# An antibody Fv against an ASCH domain-containing protein

The binder covers a short helix and the loop that follows it, a surface where phenylalanines lie among charged side chains. The target is an ASCH domain-containing protein from unclassified Candidatus Gracilibacteria.

Target sequence: MKNEKKVLTLRICGPGFEKLAKGETKYKYREVKSFWETRLFDKKGNPKEYDEIHIINGYKTTSPKAIFEFGGLEGTEEYNGKTCFKIKLGKMLEIQNYDLGK

Starting Fv: VH: QVQLVQSGAEVKKPGASVKVSCKGSGYTFFEYFMHWVRQAPGQRLEWIGEIDPLTGEPRYNQKFKGRVTLTVDISASTAYMELSSLRSEDTAVYYCARDGEVDMAMGIWGQGTLVTVSS VL: DVVMTQSPLSLPVTPGEPASISCRSSQSVLSGFFGNRLNWYLQKPGQSPQLLIYGASNRASGVPDRFSGSGSGTDFTLKISRVEAEDVGVYYCMQGYGIPDTFGQGTKVEIK

Modelled complex:
Amino acid sequence: MKNEKKVLTLRICGPGFEKLAKGETKYKYREVKSFWETRLFDKKGNPKEYDEIHIINGYKTTSPKAIFEFGGLEGTEEYNGKTCFKIKLGKMLEIQNYDLGK
Amino acid sequence: QVQLVQSGAEVKKPGASVKVSCKGSGYTFFEYFMHWVRQAPGQRLEWIGEIDPLTGEPRYNQKFKGRVTLTVDISASTAYMELSSLRSEDTAVYYCARDGEVDMAMGIWGQGTLVTVSS
Amino acid sequence: DVVMTQSPLSLPVTPGEPASISCRSSQSVLSGFFGNRLNWYLQKPGQSPQLLIYGASNRASGVPDRFSGSGSGTDFTLKISRVEAEDVGVYYCMQGYGIPDTFGQGTKVEIK
Repeated sequence: MKNEKKVLTLRICGPGFEKLAKGETKYKYREVKSFWETRLFDKKGNPKEYDEIHIINGYKTTSPKAIFEFGGLEGTEEYNGKTCFKIKLGKMLEIQNYDLGK
Repeated sequence: QVQLVQSGAEVKKPGASVKVSCKGSGYTFFEYFMHWVRQAPGQRLEWIGEIDPLTGEPRYNQKFKGRVTLTVDISASTAYMELSSLRSEDTAVYYCARDGEVDMAMGIWGQGTLVTVSS
Repeated sequence: DVVMTQSPLSLPVTPGEPASISCRSSQSVLSGFFGNRLNWYLQKPGQSPQLLIYGASNRASGVPDRFSGSGSGTDFTLKISRVEAEDVGVYYCMQGYGIPDTFGQGTKVEIK
């Protein structure tokens, strides 16, 4: 049996990682676009199942990374004037490459 | 400007392999799936597969599984398609195509790469 | 595989006249979340394909409003209200519902 986890990866830039690292972020929002449509749904339009969601702040192998249980897709809503997918973060499992003293 | 630029034409013998590159510019490379499509002379377009450049995970047309390998190099903003065990019926123009901004449609196309397989 | 069947395969037209192209799929391409997973492409002579219509009826950016798409499930139509000389080329429908993605045979539109 293969024991690999199904992982949804989100990349972010900027200050939002600190709030997320403190456990203050319960949802991430992503504009309804092809990239997220293909990652959140199969071609028949059924939501994909994931084990974990990984949030990476940057584009380097050393970028800060937080790992959460995947809390599910909670549909769409208006966020910052755009229709967005609402993605729930579950329990934070791990944080990597993050300096607590900043 | 969003642009996909492919490597040049190739001439190969049956049984050889070919690797076609597709360099993206003007956008964030890992944010869009890359597709590969070919067109043999006088024939319809034929989808080869797609790759998620963020994860490197490919999905293939089963017709080509075992002979095709899709890869990406994010640092070079380049996707690659390698086709092995070439046959004369693999002679075609090979395109890379990126998803558009909405509806997962192939909205941006490379210029095409002619691959000729002849003995 | 989902088989896409276009008709006609050849369509000679006079500039200024309408054109209509039919596309049928061997099974429904209607997605629950995404609607009809049906796109139309134009390949002008010597060029790469270009997207005209996505989701059966939505014009891609920069596509003139003389192009329109309609249909649902298994039967789809592309219409050009008044053909211009620059519209010549081969039109393909494509479904993105099943794996693999598949294209129709193409409809060659040419001036008389």

Every structure here is predicted, and every binding outcome is computed from those structures rather than measured.

Binder residues are marked HC (heavy chain) or LC (light chain), and unmarked residues belong to the target. Numbering runs sequentially along each chain, without an antibody scheme. Each candidate is compared with its parent, the best design so far.

## Candidate 1

With isoleucine in place of HC Phe30 and glutamate in place of LC Gly32, the design ranks worse. In the parent, HC Phe30 rests against Arg11 and Tyr59, while LC Gly32 shares a backbone hydrogen bond with Lys44. The candidate has no reliable pose, so the fate of these contacts is unknown.

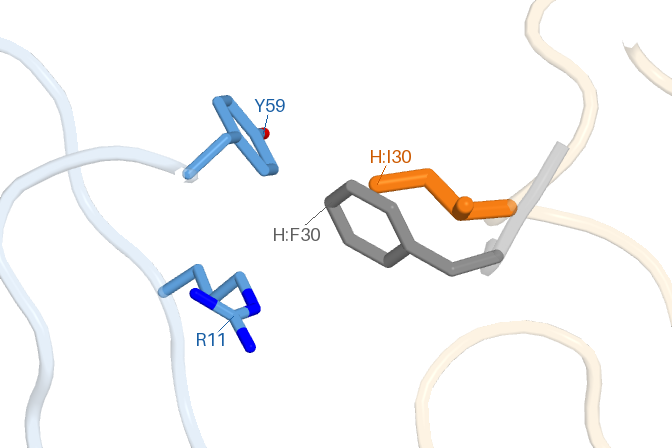
Isoleucine (orange) in place of HC Phe30 (gray), with target Arg11 and Tyr59 in blue. Each close-up shows one of several predicted models, with close polar atoms joined by dashes; the text counts only contacts that most of the models share.

## Candidate 2

Histidine in place of HC Phe33 and tryptophan in place of LC Gly96 give a poorer predicted binder. HC Phe33 lies against Thr38 in the parent, and LC Gly96 grazes Lys43. Tryptophan might crowd that spot, but the modelled complex is too uncertain to tell.

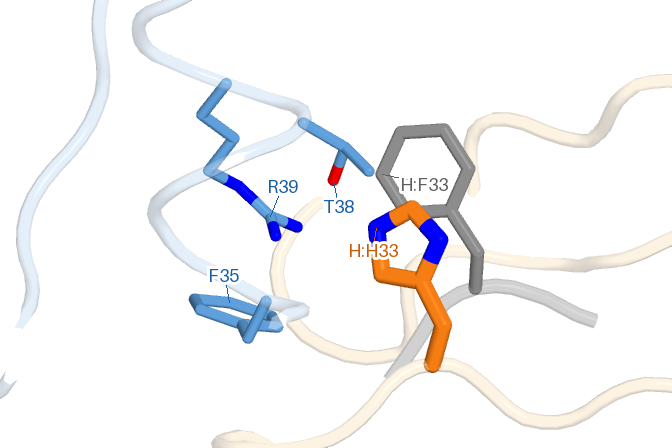
Histidine in place of HC Phe33, with target Phe35, Thr38 and Arg39.

## Candidate 3

Phenylalanine in place of HC Leu54, together with glutamate in place of LC Gly98, ranks far better. In CDR-H2, HC Leu54 touches Thr9, Arg11 and Phe35, whereas the new ring concentrates on Phe35. HC Phe30 also trades Tyr59 for Phe35, forming an aromatic cluster. In CDR-L3, the glutamate makes a salt bridge to Lys44, where glycine only brushes Lys43. Either change could contribute, and both carry forward.

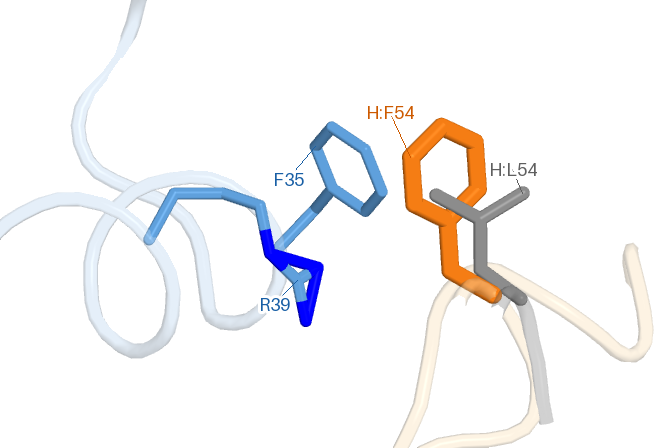
Phenylalanine in place of HC Leu54 near target Phe35 and Arg39, with the parent overlaid on the new pose.

## Candidate 4

This candidate has isoleucine in place of HC Phe33 and alanine in place of LC Ser31, and is a better predicted binder. The isoleucine loosens contact with Thr38, but the alanine settles against Lys44, which the parent's serine hardly reaches. The backbones of HC Asp103 and LC Gly96 gain hydrogen bonds to Ser34 and Lys43, respectively. Smaller side chains may let the loops sit closer. This becomes the parent.

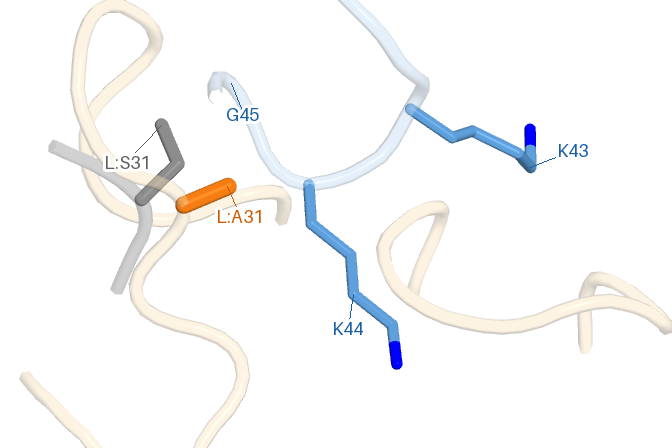
Alanine in place of LC Ser31, beside target Lys43, Lys44 and Gly45.

## Candidate 5

Valine in place of both HC Phe54 and LC Phe34 ranks far worse. The parent's HC ring meets Phe35 and Arg39, and its LC ring covers Glu37, Phe41 and Gly45. Valine is probably too short to fill one or both sites, though no dependable pose emerges to confirm this.

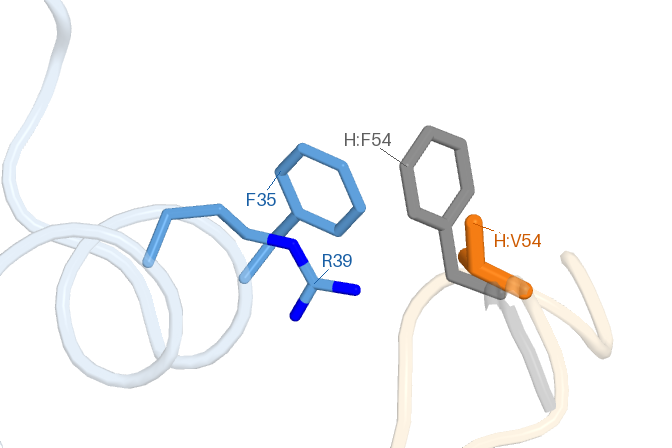
Valine in place of HC Phe54, overlaid on the parent's pose near target Phe35 and Arg39.

## Candidate 6

Isoleucine in place of HC Glu31 and methionine in place of LC Phe33 make a far poorer predicted binder. The isoleucine keeps contact with Phe35. The methionine still reaches Phe41 and Phe85, but loses Thr76 and the backbone hydrogen bond to Gly45. The neighbouring bond from LC Gly32 to Lys44 also disappears, suggesting that the rigid ring helps position CDR-L1.

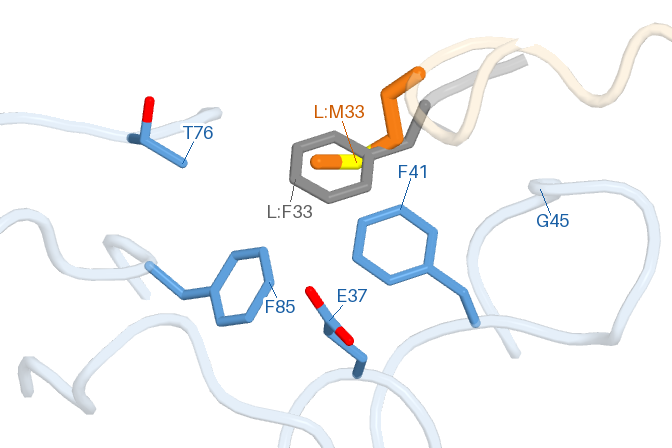
Methionine in place of LC Phe33, with target Phe41, Gly45, Thr76 and Phe85.

## Candidate 7

Carrying arginine in place of LC Phe33 and methionine in place of LC Phe34, this candidate ranks far worse. Both new residues touch Phe41, and the arginine forms a salt bridge with Glu37. However, contacts with Thr76 and Phe85 vanish, along with the backbone bonds to Lys44 and Gly45. A charge pair seems a poor substitute for the aromatic fit.

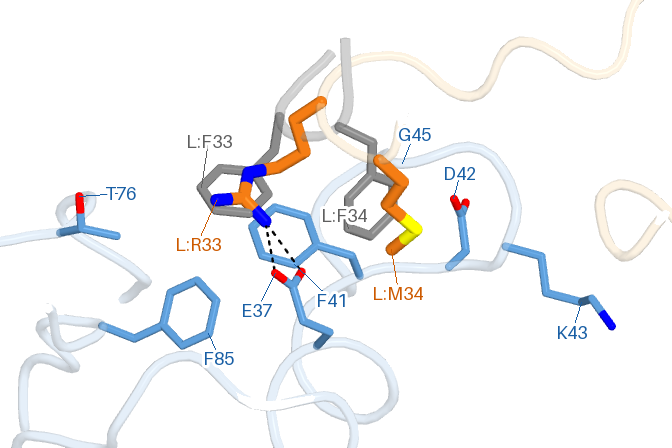
Arginine and methionine in place of LC Phe33 and LC Phe34, with target Glu37, Phe41 and Phe85.

## Candidate 8

Leucine in place of LC Phe34 and phenylalanine in place of LC Ile99 yield a much poorer predicted binder. Each keeps its partners: Glu37, Phe41 and Gly45 for the leucine, and Lys43 for the phenylalanine. Elsewhere, HC Phe30 leaves Phe35, HC Glu50 loses its salt bridge to Lys43, and LC Gly32 loses its bond to Lys44. The altered shapes may shift the wider interface.

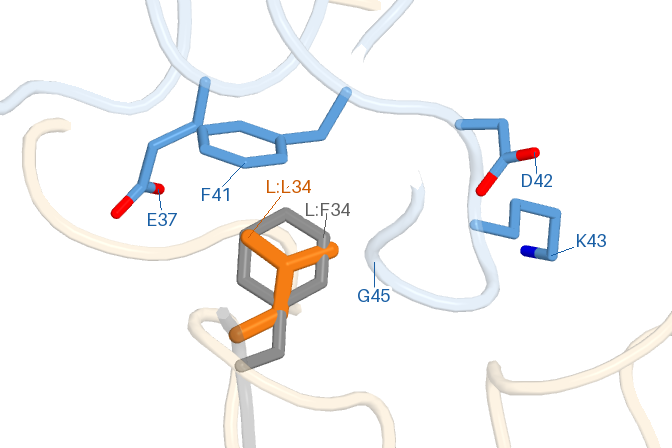
Leucine in place of LC Phe34, with target Glu37, Phe41 and Gly45.

## Candidate 9

With phenylalanine in place of HC Asp52 and glutamate in place of LC Ile99, the ranking is about the same. The ring gives up a salt bridge to Arg39 and instead lies against Phe35, Thr38 and Arg39. The glutamate makes the opposite trade, exchanging packing for a salt bridge at Lys43. The effects may cancel or both be small, and the parent stays.

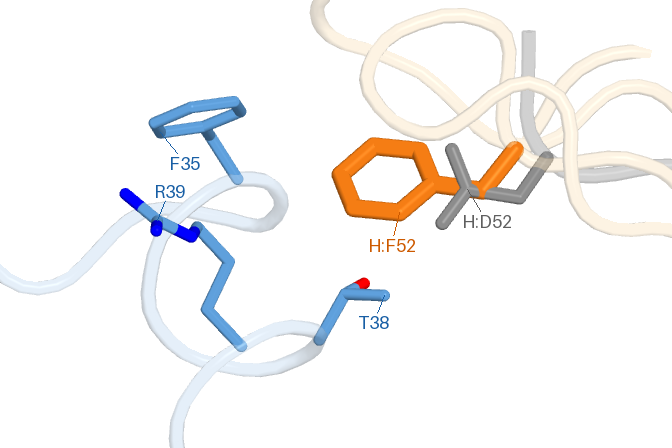
Phenylalanine in place of HC Asp52, with target Phe35, Thr38 and Arg39.

## Candidate 10

Tyrosine in place of LC Phe34, paired with serine in place of LC Gly96, ranks worse. The tyrosine retains Phe41 and Gly45, adds Lys43 and hydrogen-bonds to the Glu37 backbone. The serine preserves the backbone bond to Lys43. LC Phe33 slips off Thr76 but gains other packing, so the contacts do not clearly explain the decline.

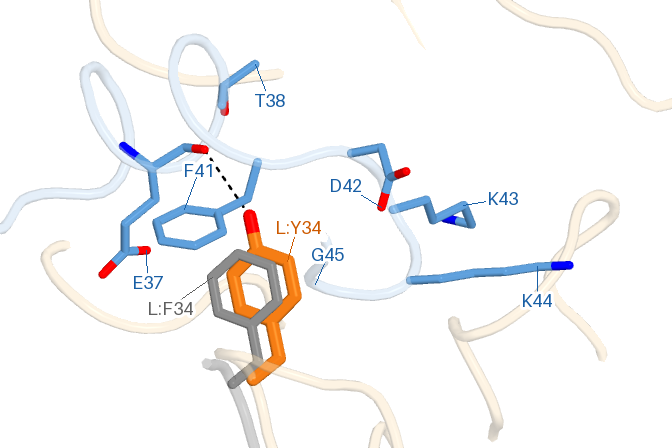
Tyrosine in place of LC Phe34, with target Glu37, Phe41, Lys43 and Gly45.

## Candidate 11

Valine in place of HC Glu31 and glutamate in place of HC Asp52 produce a poorer predicted binder. Their respective contacts, packing against Phe35 and a salt bridge to Arg39, both survive. HC Phe54 loses touch with Arg39, perhaps because the longer acid holds that arginine differently.

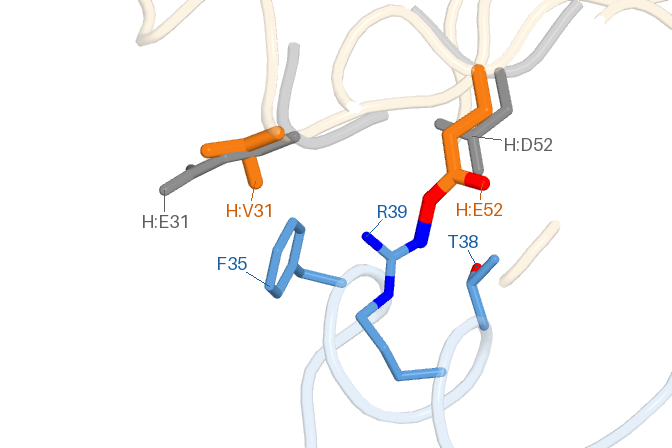
Valine and glutamate in place of HC Glu31 and HC Asp52, with target Phe35, Thr38 and Arg39.

## Candidate 12

Given leucine in place of LC Ala31 and threonine in place of LC Phe33, the design ranks far worse. It cannot be placed on the target with confidence. Threonine is unlikely to span Phe41, Thr76 and Phe85 as the ring does, and leucine may overfill the alanine's space beside Lys44.

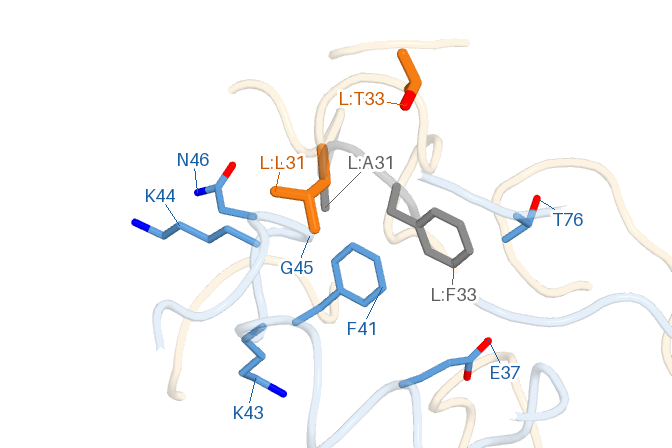
Leucine and threonine in place of LC Ala31 and LC Phe33, overlaid on the parent's pose near target Phe41, Lys44 and Thr76.

## Candidate 13

Glutamate in place of HC Phe30 and valine in place of LC Phe33 result in a far poorer predicted binder. The glutamate scarcely reaches Phe35. The valine touches Phe41 and Gly45 but misses Thr76 and Phe85, and CDR-L1 loses its backbone bonds to Lys44 and Gly45. Both aromatic patches lose a ring, so neither mutation can be singled out.

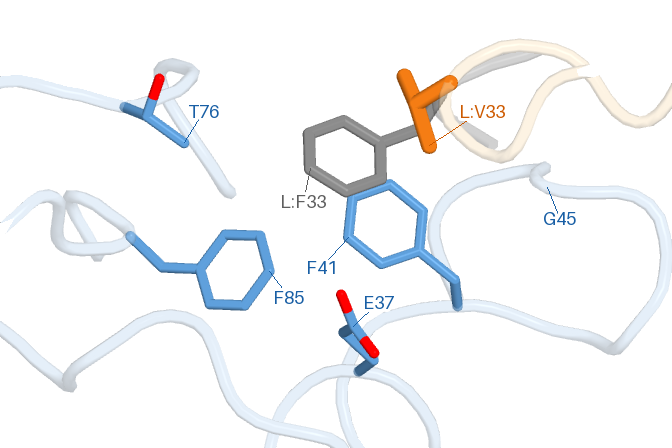
Valine in place of LC Phe33, with target Phe41, Gly45, Thr76 and Phe85.

## Candidate 14

Threonine in place of HC Asp99, with glycine in place of LC Glu98, ranks better. In CDR-H3, the threonine just brushes Ser34, where aspartate has no stable target contact. The glycine restores the starting residue and gives up the Lys44 salt bridge, which therefore appears dispensable. HC Met104 gains packing against Ser34 and LC Phe33 against Glu37, while the Thr76 contact and some hydrogen bonds to Ser34 go. This mixed picture leaves the gain unexplained. Both mutations are kept.

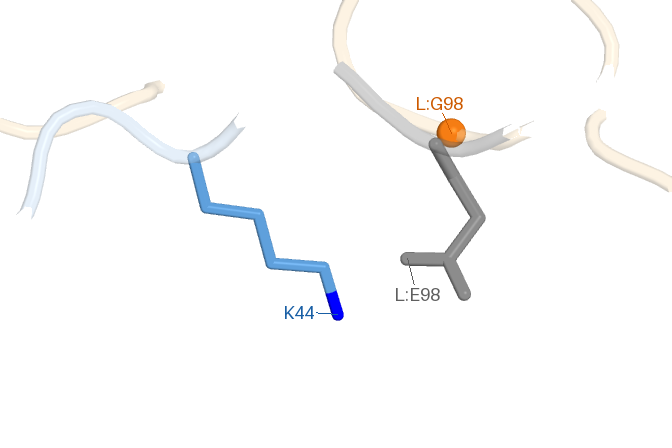
Glycine in place of LC Glu98, with target Lys44.

## Candidate 15

With tyrosine in place of both HC Glu31 and LC Gly98, the candidate is a poorer predicted binder. The HC tyrosine meets Phe35 as the glutamate does, and the LC tyrosine only skims Lys43 and Lys44. The added bulk brings little new contact, though no clear cause for the drop is visible.

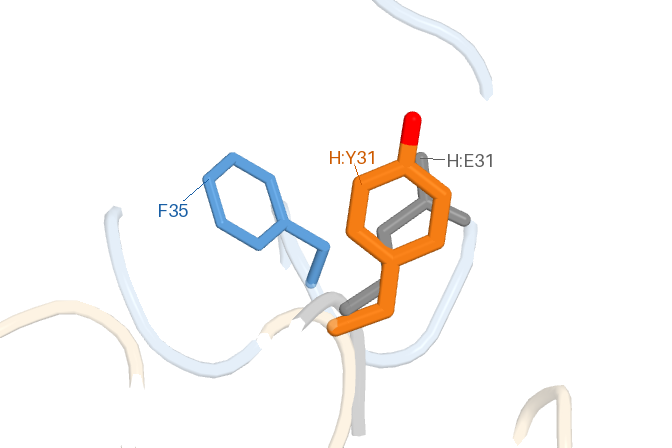
Tyrosine in place of HC Glu31, with target Phe35.

## Candidate 16

Leucine in place of HC Tyr32, combined with isoleucine in place of LC Ala31, ranks worse. The HC position stays marginal to Ser34. The isoleucine still touches Lys44, but CDR-L1 loses its backbone bonds to Lys44 and Gly45. The branched side chain plausibly pushes the two backbones apart.

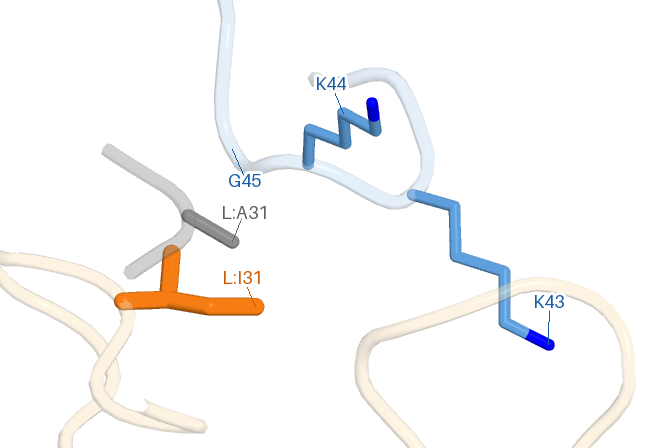
Isoleucine in place of LC Ala31, with target Lys43, Lys44 and Gly45.

## The resulting design

Candidate 14 is the best overall and a far better predicted binder than the start, with a moderately confident modelled interface. It has isoleucine in place of HC Phe33, phenylalanine in place of HC Leu54, threonine in place of HC Asp99 and alanine in place of LC Ser31.

Final Fv: VH: QVQLVQSGAEVKKPGASVKVSCKGSGYTFFEYIMHWVRQAPGQRLEWIGEIDPFTGEPRYNQKFKGRVTLTVDISASTAYMELSSLRSEDTAVYYCARTGEVDMAMGIWGQGTLVTVSS VL: DVVMTQSPLSLPVTPGEPASISCRSSQSVLAGFFGNRLNWYLQKPGQSPQLLIYGASNRASGVPDRFSGSGSGTDFTLKISRVEAEDVGVYYCMQGYGIPDTFGQGTKVEIK

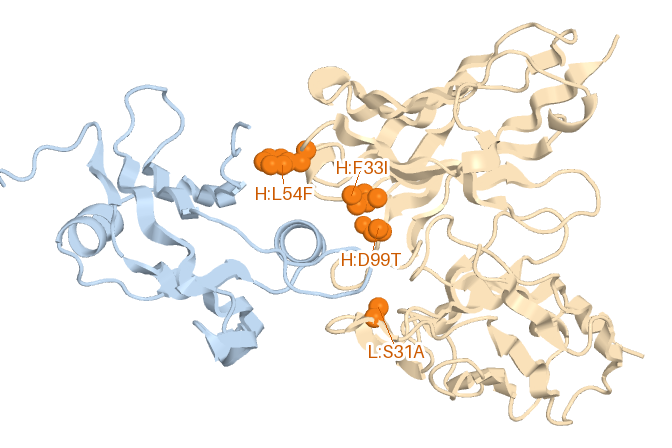
The final complex, with the target pale blue, the binder pale orange and side chains that differ from the start as orange spheres.

## What this target wants from a binder

The predictions favor aromatic rings on two patches. LC Phe33 and LC Phe34 together cover Glu37, Phe41, Gly45 and Phe85, while HC Phe30 and HC Phe54 gather around Phe35. Because the mutations come in pairs, each preference at a single position is an inference.

Close backbone contact also appears important. Small residues, LC Ala31 and LC Gly32, suit the approach to Lys44, and the backbones of HC Gly100 and HC Glu101 hold Ser34. Acidic side chains meet the basic ones, with HC Asp52 at Arg39 and both HC Glu50 and LC Asp101 at Lys43, although individual salt bridges seem more exchangeable than the rings.

The predictions argue against bulky replacements for LC Ala31 and against losing either CDR-L1 phenylalanine. Every candidate that changes one of those rings, even to tyrosine, ranks worse.